A tryptophan on one of the target's helices is the most distinctive residue of this site. Around it lie a second helix, an acidic loop and the start of the chain. The target is a DUF6455 domain-containing protein from Gemmobacter, and the binder is a nanobody, whose three variable loops are called CDR1, CDR2 and CDR3.

Target sequence: MLANPRTQAHIQLMTRMARVVGADLDHLGDAEWSVALERCCACANPGSCEDWLDDNSDGAPQPPRFCPNRKLMTAAAG

Starting nanobody: QVQLVESGGSLVQPGGSLRLSCAASGRTSDLIYMGWFRQAPGKEREFVAAINWSRGRTNYADSAKGRFTLSRDNTKNTVYLQMNSLKPDDTAVYYCAAVEYYIRPGLGEFWQYWGQGTQVTVSS

Modelled complex:
């Protein structure tokens, strides 16, 4: 089964963000994961997201303020 | 660039047990999940079990809960599926799979890497 390239790209960005901030998204239920992906796919700032991830590849305490999953990622980082 | 090799599929009697192995090689450090799917003749491939590569947390399909145990050997880049109380309905080709992204493990559509499969047959 094939996901479209845009959806795949956002799954990758979401995973990269989780790694940078130390979030464990494995604990999300199906509904929460779907909402998180929808937020990421609707995000107006994918280029800024990529730039931020490149600049913060060693880690950060929380996502950038523009990230629509900022609260979710911060909570999942525990 | 991850390669997966399954082993351990065999013919077994109902009520019996079998352990499947999947060895991962290549660049495994970014894996988030490894797991097992199965496909019986004439049926769609279905999720069996997944383990979070780094944390060891497992998820099981309802058909596997209580009978199958997924575990990993950190020193060998290998996961094991211990299958107990086997039934004829468990007959299938079992596929190892792995993925580098956070996904919903029970849905096969985002899994990246797949083995060639190992046949499990449960018959009198």
């Amino acid at each position: 089964m094939l996901a479209n390239p845009r959806t795949q790209a956002h799954i990758q960005l979401m995973t990269r963000m989780a790694r940078v901030v130390g979030a464990d998204l494995d604990h999300l239920g199906d509904a929460e994961w779907s909402v998180a992906l929808e937020r990421c796919c609707a995000c107006a700032n994918p280029g800024s997201c990529e730039d931020w991830l490149d600049d913060n590849s060693d880690g950060a305490p929380q996502p950038p303020r523009f990230c629509p999953n900022r609260k979710l990622m911060t909570a999942a980082a525990g | 660039q991850v390669q997966l090799v399954e082993s351990g599929g065999s013919l077994v009697q109902p009520g019996g047990s079998l352990r499947l192995s999947c060895a991962a090689s290549g660049r495994t450090s970014d894996l988030i999940y490894m797991g097992w799917f199965r496909q019986a003749p004439g049926k769609e491939r279905e999720f069996v079990a997944a383990i979070n590569w780094s944390r060891g947390r497992t998820n099981y399909a309802d058909s596997a809960k209580g009978r199958f145990t997924l575990s990993r050997d950190n020193t060998k880049n290998t996961v094991y599926l211990q299958m107990n109380s086997l039934k004829p309905d468990d007959t299938a080709v079992y596929y190892c799979a792995a993925v580098e992204y956070y996904i919903r493990p029970g849905l096969g559509e985002f899994w990246q890497y797949w083995g060639q499969g190992t046949q499990v047959t449960v018959s009198s």

Residues are numbered sequentially along each chain, with no antibody numbering scheme, and all edits are to the binder. Every structure and effect on binding described here is computed, and none is measured in a laboratory.

## Design 1: R55N

R55, in CDR2, rests against target D24 and forms a salt bridge with it. Asparagine is predicted to be tolerated, with no real change, so the starting design remains the running best. N55 hydrogen-bonds to D24, and binder N52 gains a hydrogen bond to target D26. These neutral contacts may make up for the lost charge pair.

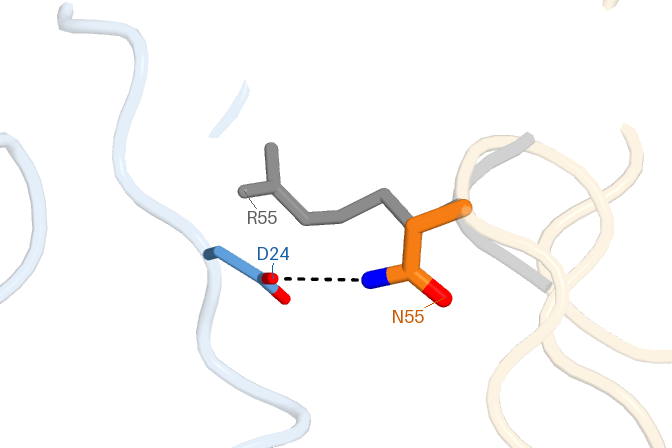
R55N beside target D24, with the old side chain in gray, the new one in orange and target residues in blue. The close-ups each come from a single predicted structure, whose polar contacts are dashed; a bond that most other predictions lack is treated as absent in the text.

## Design 2: Y33R

Y33, in CDR1, lies against target D26 and hydrogen-bonds to it. The modelled interaction gets much weaker, and the binder has no reliable placement. Arginine looks like a natural partner for aspartate, but its flexible chain may be a poor substitute for a flat, rigid ring.

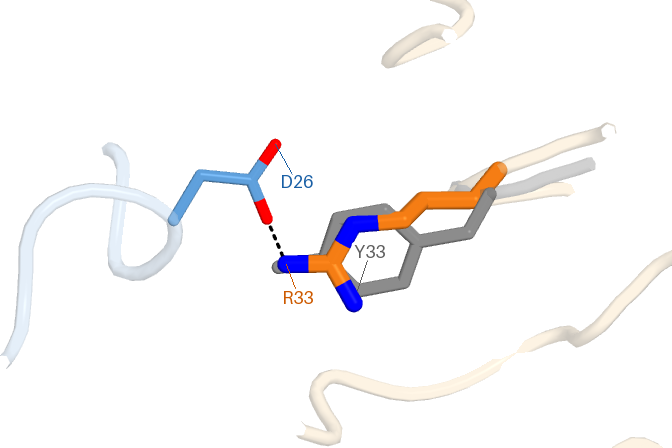
Y33R shown with target D26.

## Design 3: R55G

This edit removes the side chain of R55, the salt-bridge partner of target D24. Predicted affinity increases, and R55G joins the running best. G55 makes no lasting contact, but binder N52 hydrogen-bonds to target D26, and binder E109 gains a backbone-to-backbone hydrogen bond with target A3. The N52 bond also appears with R55N, so it is unlikely to explain the gain alone. Glycine's backbone freedom may help the binder settle.

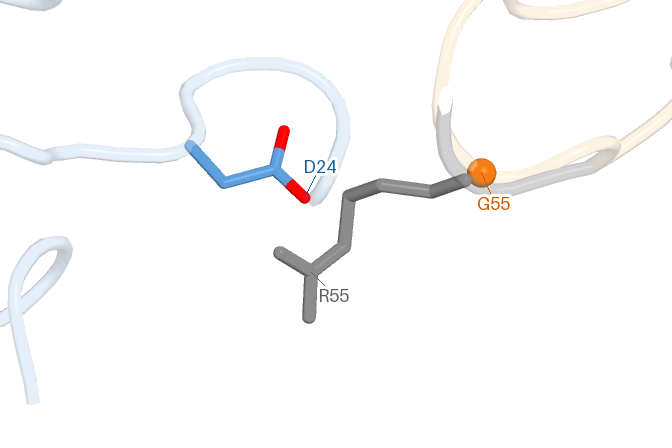
R55G shown with target D24.

## Design 4: Y33V/F110L

Y33 hydrogen-bonds to target D26, while F110, in CDR3, sits against target A3 and I11. The pair is predicted to be severely damaging. No trustworthy bound structure emerges. Both edits trade an aromatic ring for a smaller aliphatic group, which could leave gaps, but their effects cannot be separated.

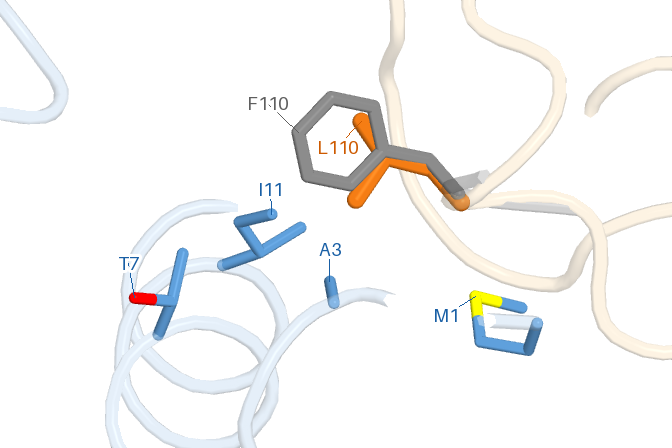
F110L overlaid on the earlier design's pose, with target M1, A3, T7 and I11.

## Design 5: R57H/Y102K

R57, in CDR2, forms a salt bridge with target D26. Y102, in CDR3, nestles among target T15, A18, L25 and D26, with a backbone hydrogen bond to T15. This design comes out far behind in the prediction, and its position on the target is uncertain. Histidine is shorter than arginine and mostly uncharged, while lysine brings charge to a partly nonpolar patch. Either could be responsible.

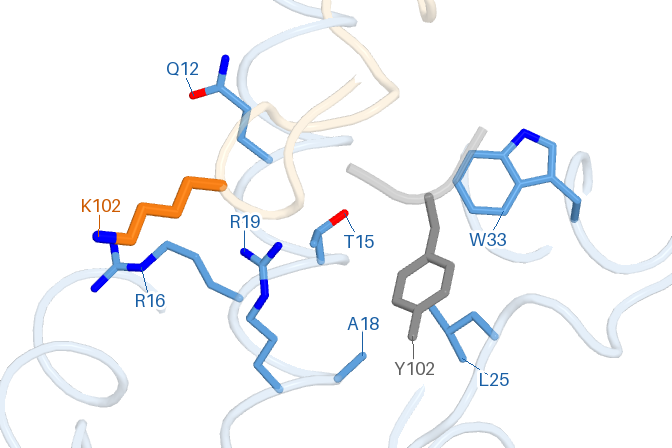
Y102K overlaid on the earlier design's pose, with target residues including T15, A18, L25 and W33.

## Design 6: Y101N

Y101, in CDR3, lies along target I11, Q12 and T15 on the first helix. The modelled interaction gets stronger, and Y101N is carried forward. N101 still touches I11 and Q12, and no new contact explains the gain. A compact, neutral side chain may simply fit this helix face more easily.

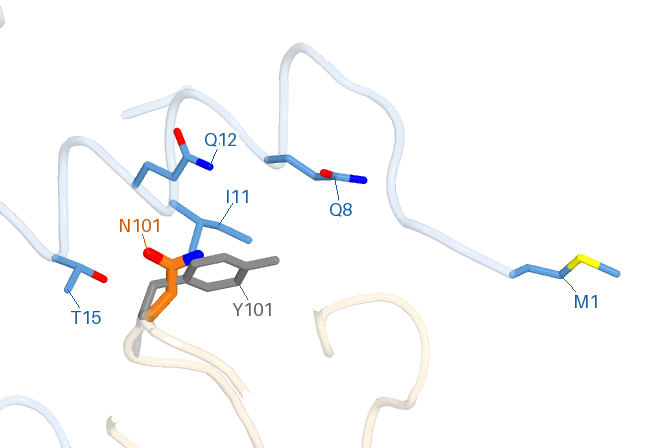
Y101N with target M1, Q8, I11, Q12 and T15.

## Design 7: G106S/L107I

Neither G106 nor L107, both in CDR3, touches the target consistently. Together the edits are predicted to stabilize the complex, and both enter the running best. The new residues also stay off the target, but binder R104 gains a hydrogen bond to target S34 and loses one to the backbone of target L28. This suggests an indirect effect on loop shape, from either edit or both.

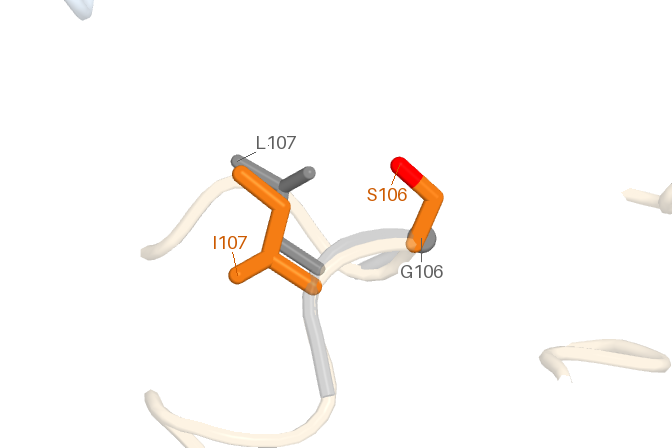
G106S/L107I, with no target residue near enough to draw.

## Design 8: Y33M

Methionine replaces the tyrosine that leans on target D26 and hydrogen-bonds to it. Predicted affinity decreases sharply, and the binding geometry is unresolved. Methionine offers nonpolar bulk without a ring or hydroxyl, so bulk alone seems insufficient here.

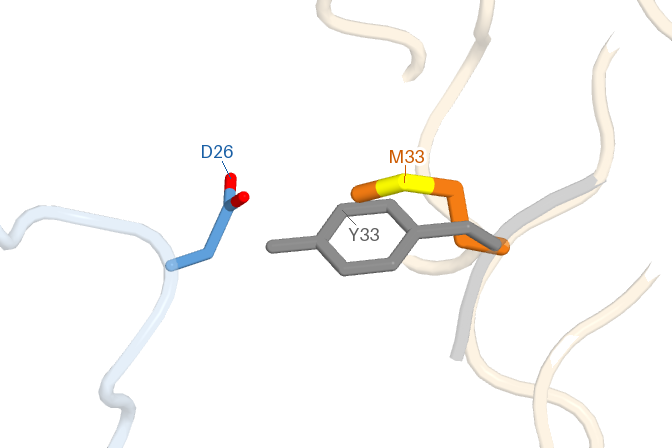
Y33M overlaid on the earlier design's pose, beside target D26.

## Design 9: I103W/R104Y

In CDR3, I103 only grazes target I11 and W33. R104 lies against target D30 and W33, forms a salt bridge with that aspartate and hydrogen-bonds to target S34. The edits are predicted to destabilize the complex greatly, leaving no dependable structure to inspect. Tyrosine cannot keep the salt bridge, and tryptophan may crowd the loop, but neither edit is tested alone.

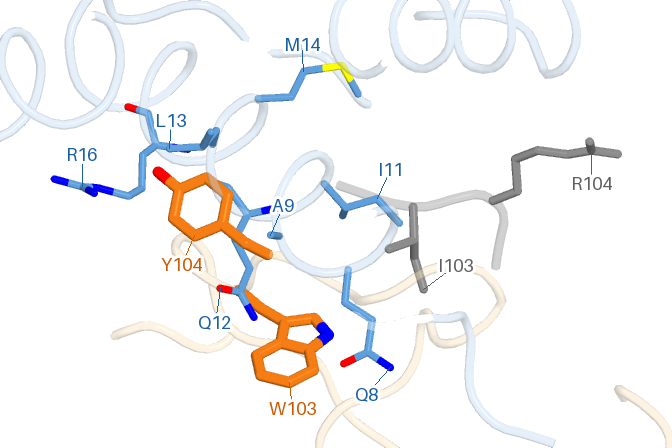
I103W/R104Y overlaid on the earlier design's pose, with target residues including Q8, I11, Q12 and M14.

## Design 10: Y33K/E100Q

Y33 contacts target D26, and E100, in CDR3, makes a backbone hydrogen bond to target R19. In the prediction this pair falls far behind the running best, with no clear docking position. Losing Y33 is a plausible cause, given the single edits there. Glutamine could keep a backbone bond, though it removes a negative charge near R19.

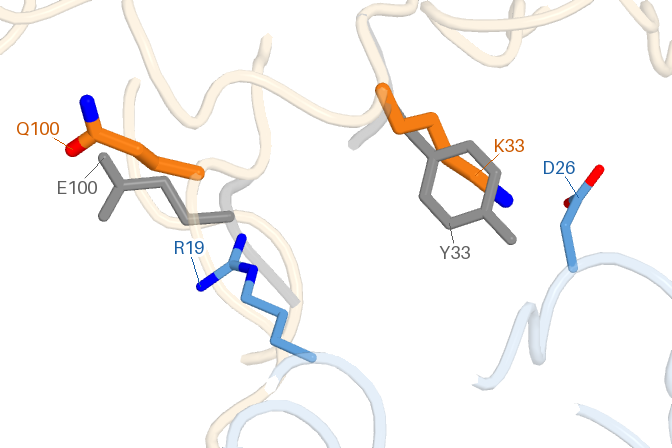
Y33K/E100Q overlaid on the earlier design's pose, with target R19 and D26.

## Design 11: N52Q/E100L

N52, in CDR2, touches and hydrogen-bonds to target D26, while E100 has its backbone bond to target R19. The modelled interaction gets weaker. Q52 still touches D26, but its hydrogen bond moves to target D24, and L100 keeps the bond to R19. The cost may come from the longer amide, from the lost negative charge near R19, or from both.

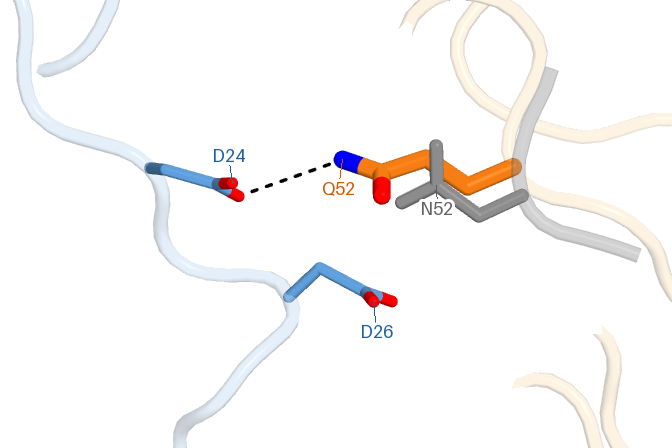
N52Q with target D24 and D26.

## Design 12: N101K

In the running best, N101 rests on target I11, Q12 and T15. Lysine is predicted to be highly damaging, and the binder cannot be placed with confidence. Size alone is an unlikely reason, since the bulkier tyrosine is accommodated. A positive charge near target R19 is a more plausible one.

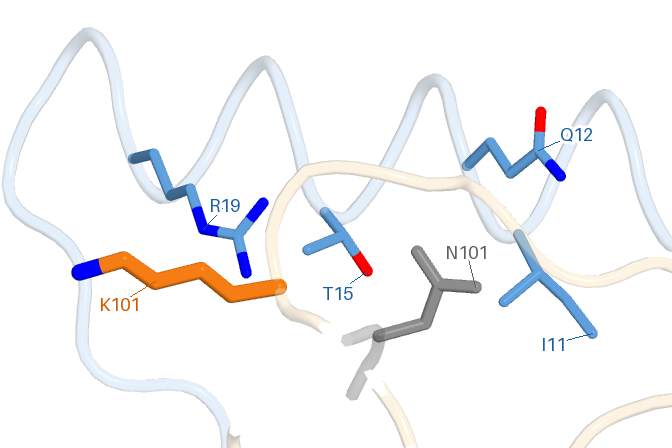
N101K overlaid on the earlier design's pose, with target I11, Q12, T15 and R19.

## Design 13: V99T/P105L

V99 and P105 are CDR3 residues with no persistent target contact. The pair is predicted to be advantageous and becomes part of the running best. T99 and L105 make no regular contact either. Elsewhere, binder R57 now touches target H27, and binder E109 loses contact with target L2. These shifts do not clearly explain the gain, though either edit could alter the loop's preferred shape.

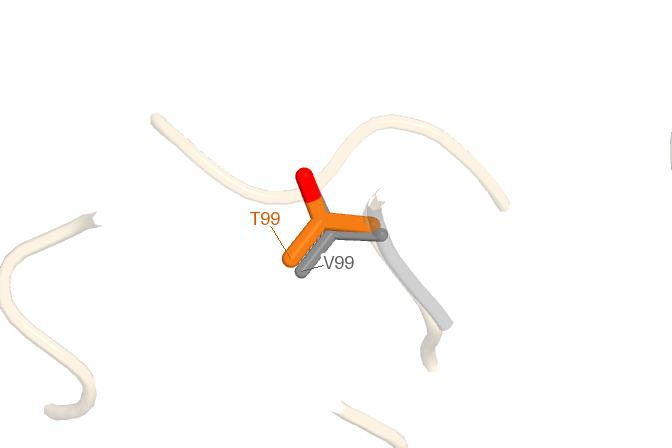
V99T, with no target residue close enough to show.

## Design 14: Y102W

Y102 fits against target T15, A18, L25 and D26 and makes backbone hydrogen bonds to target T15 and W33. With tryptophan, predicted affinity decreases. Both bonds survive, but the larger ring touches target D24 and leaves A18, and binder Y33 no longer lies against D26. The extra bulk probably disturbs the fit around the acidic loop.

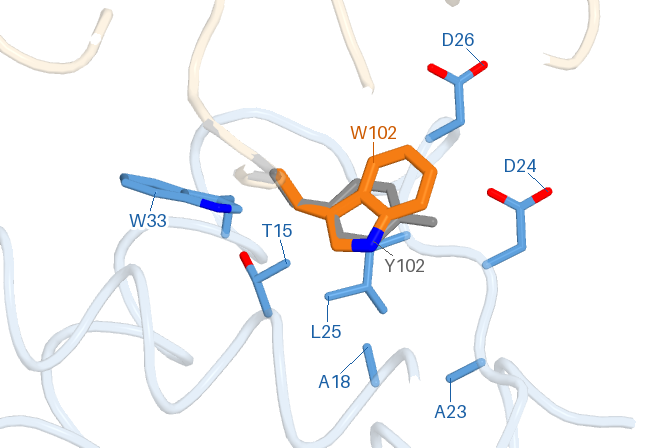
Y102W among target T15, A18, A23, D24, L25, D26 and W33.

## Design 15: I32R/N101S

I32, in CDR1, rests against target R19, and N101 covers target I11, Q12 and T15. The modelled interaction becomes far weaker. R32 places a positive charge close to R19, and S101 only brushes the helix. Binder D30 and E100 both lose their backbone hydrogen bonds to R19, although binder E109 gains one to target Q8. Repulsion is a likely contributor, but serine's looser fit may matter too.

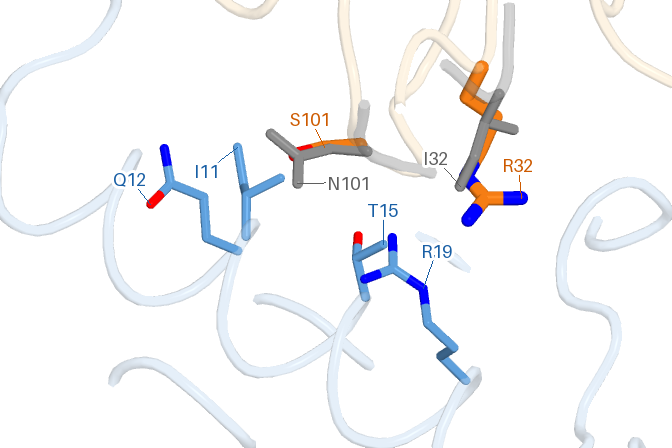
I32R/N101S with target I11, Q12, T15 and R19.

## Design 16: Y33R/R104N

Y33 hydrogen-bonds to target D26, and R104 engages target D30, W33 and S34. This combination is predicted to destabilize the complex severely. R33 forms a salt bridge with D26, while N104 still touches target D30 and W33 but loses the salt bridge and the bond to S34. Binder I32 leaves target R19, and binder E109 regains target L2. Since Y33R also does poorly alone, the cost of R104N is unclear. A new salt bridge need not repay what is lost in making it.

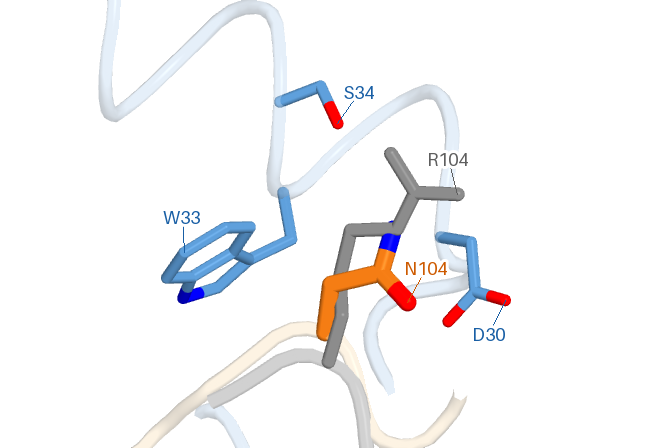
R104N with target D30, W33 and S34.

## The final design

Design 13 is the best overall, carrying R55G/V99T/Y101N/P105L/G106S/L107I. It comes out far ahead of the starting nanobody in the prediction, and its interface is modelled with confidence.

Final sequence: QVQLVESGGSLVQPGGSLRLSCAASGRTSDLIYMGWFRQAPGKEREFVAAINWSGGRTNYADSAKGRFTLSRDNTKNTVYLQMNSLKPDDTAVYYCAATENYIRLSIGEFWQYWGQGTQVTVSS

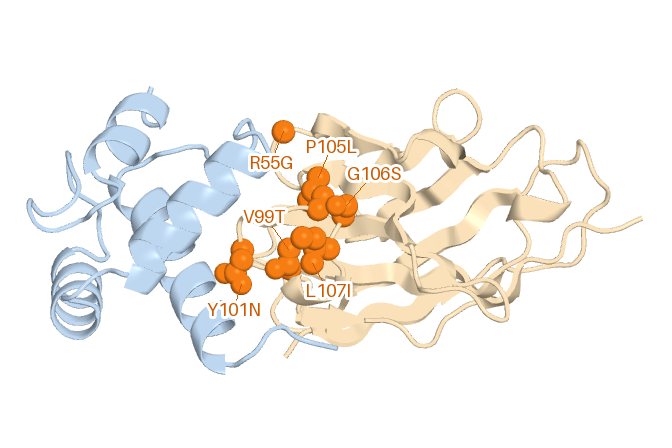
The whole final complex, with the target in pale blue, the binder in pale orange and the side chains that differ from the start as orange spheres.

## What this target wants

At the acidic loop, the predictions favor surrounding target D26 with binder Y33, N52 and R57: an aromatic hydrogen-bond donor, a short amide and a positive charge. The evidence is firmest for Y33, since every design that replaces it falls far behind. At binder position 55, glycine is preferred to the side chains that bond to target D24.

Along the first helix, they favor a compact, neutral asparagine at binder position 101, and tyrosine over tryptophan at 102. Target R19 is held by nonpolar binder I32 and by backbone hydrogen bonds with binder D30 and E100. Designs that add positive charge nearby, at 32 or 101, fare poorly.

Around target W33, the best model keeps binder R104, whose long, charged side chain also reaches target D30 and S34, and aromatic binder F110, which also covers target A3 and I11. Both are changed only alongside other edits, so their individual importance is inferred. Binder E109 holds the target's N-terminal segment, partly through its backbone.

Overall, the predictions favor keeping these aromatic contacts and looking for gains in CDR3 residues that stay off the target, as with the pairs T99/L105 and S106/I107. They argue against enlarging a ring that already fits, placing like charge beside target R19, or giving up binder Y33 for a salt bridge.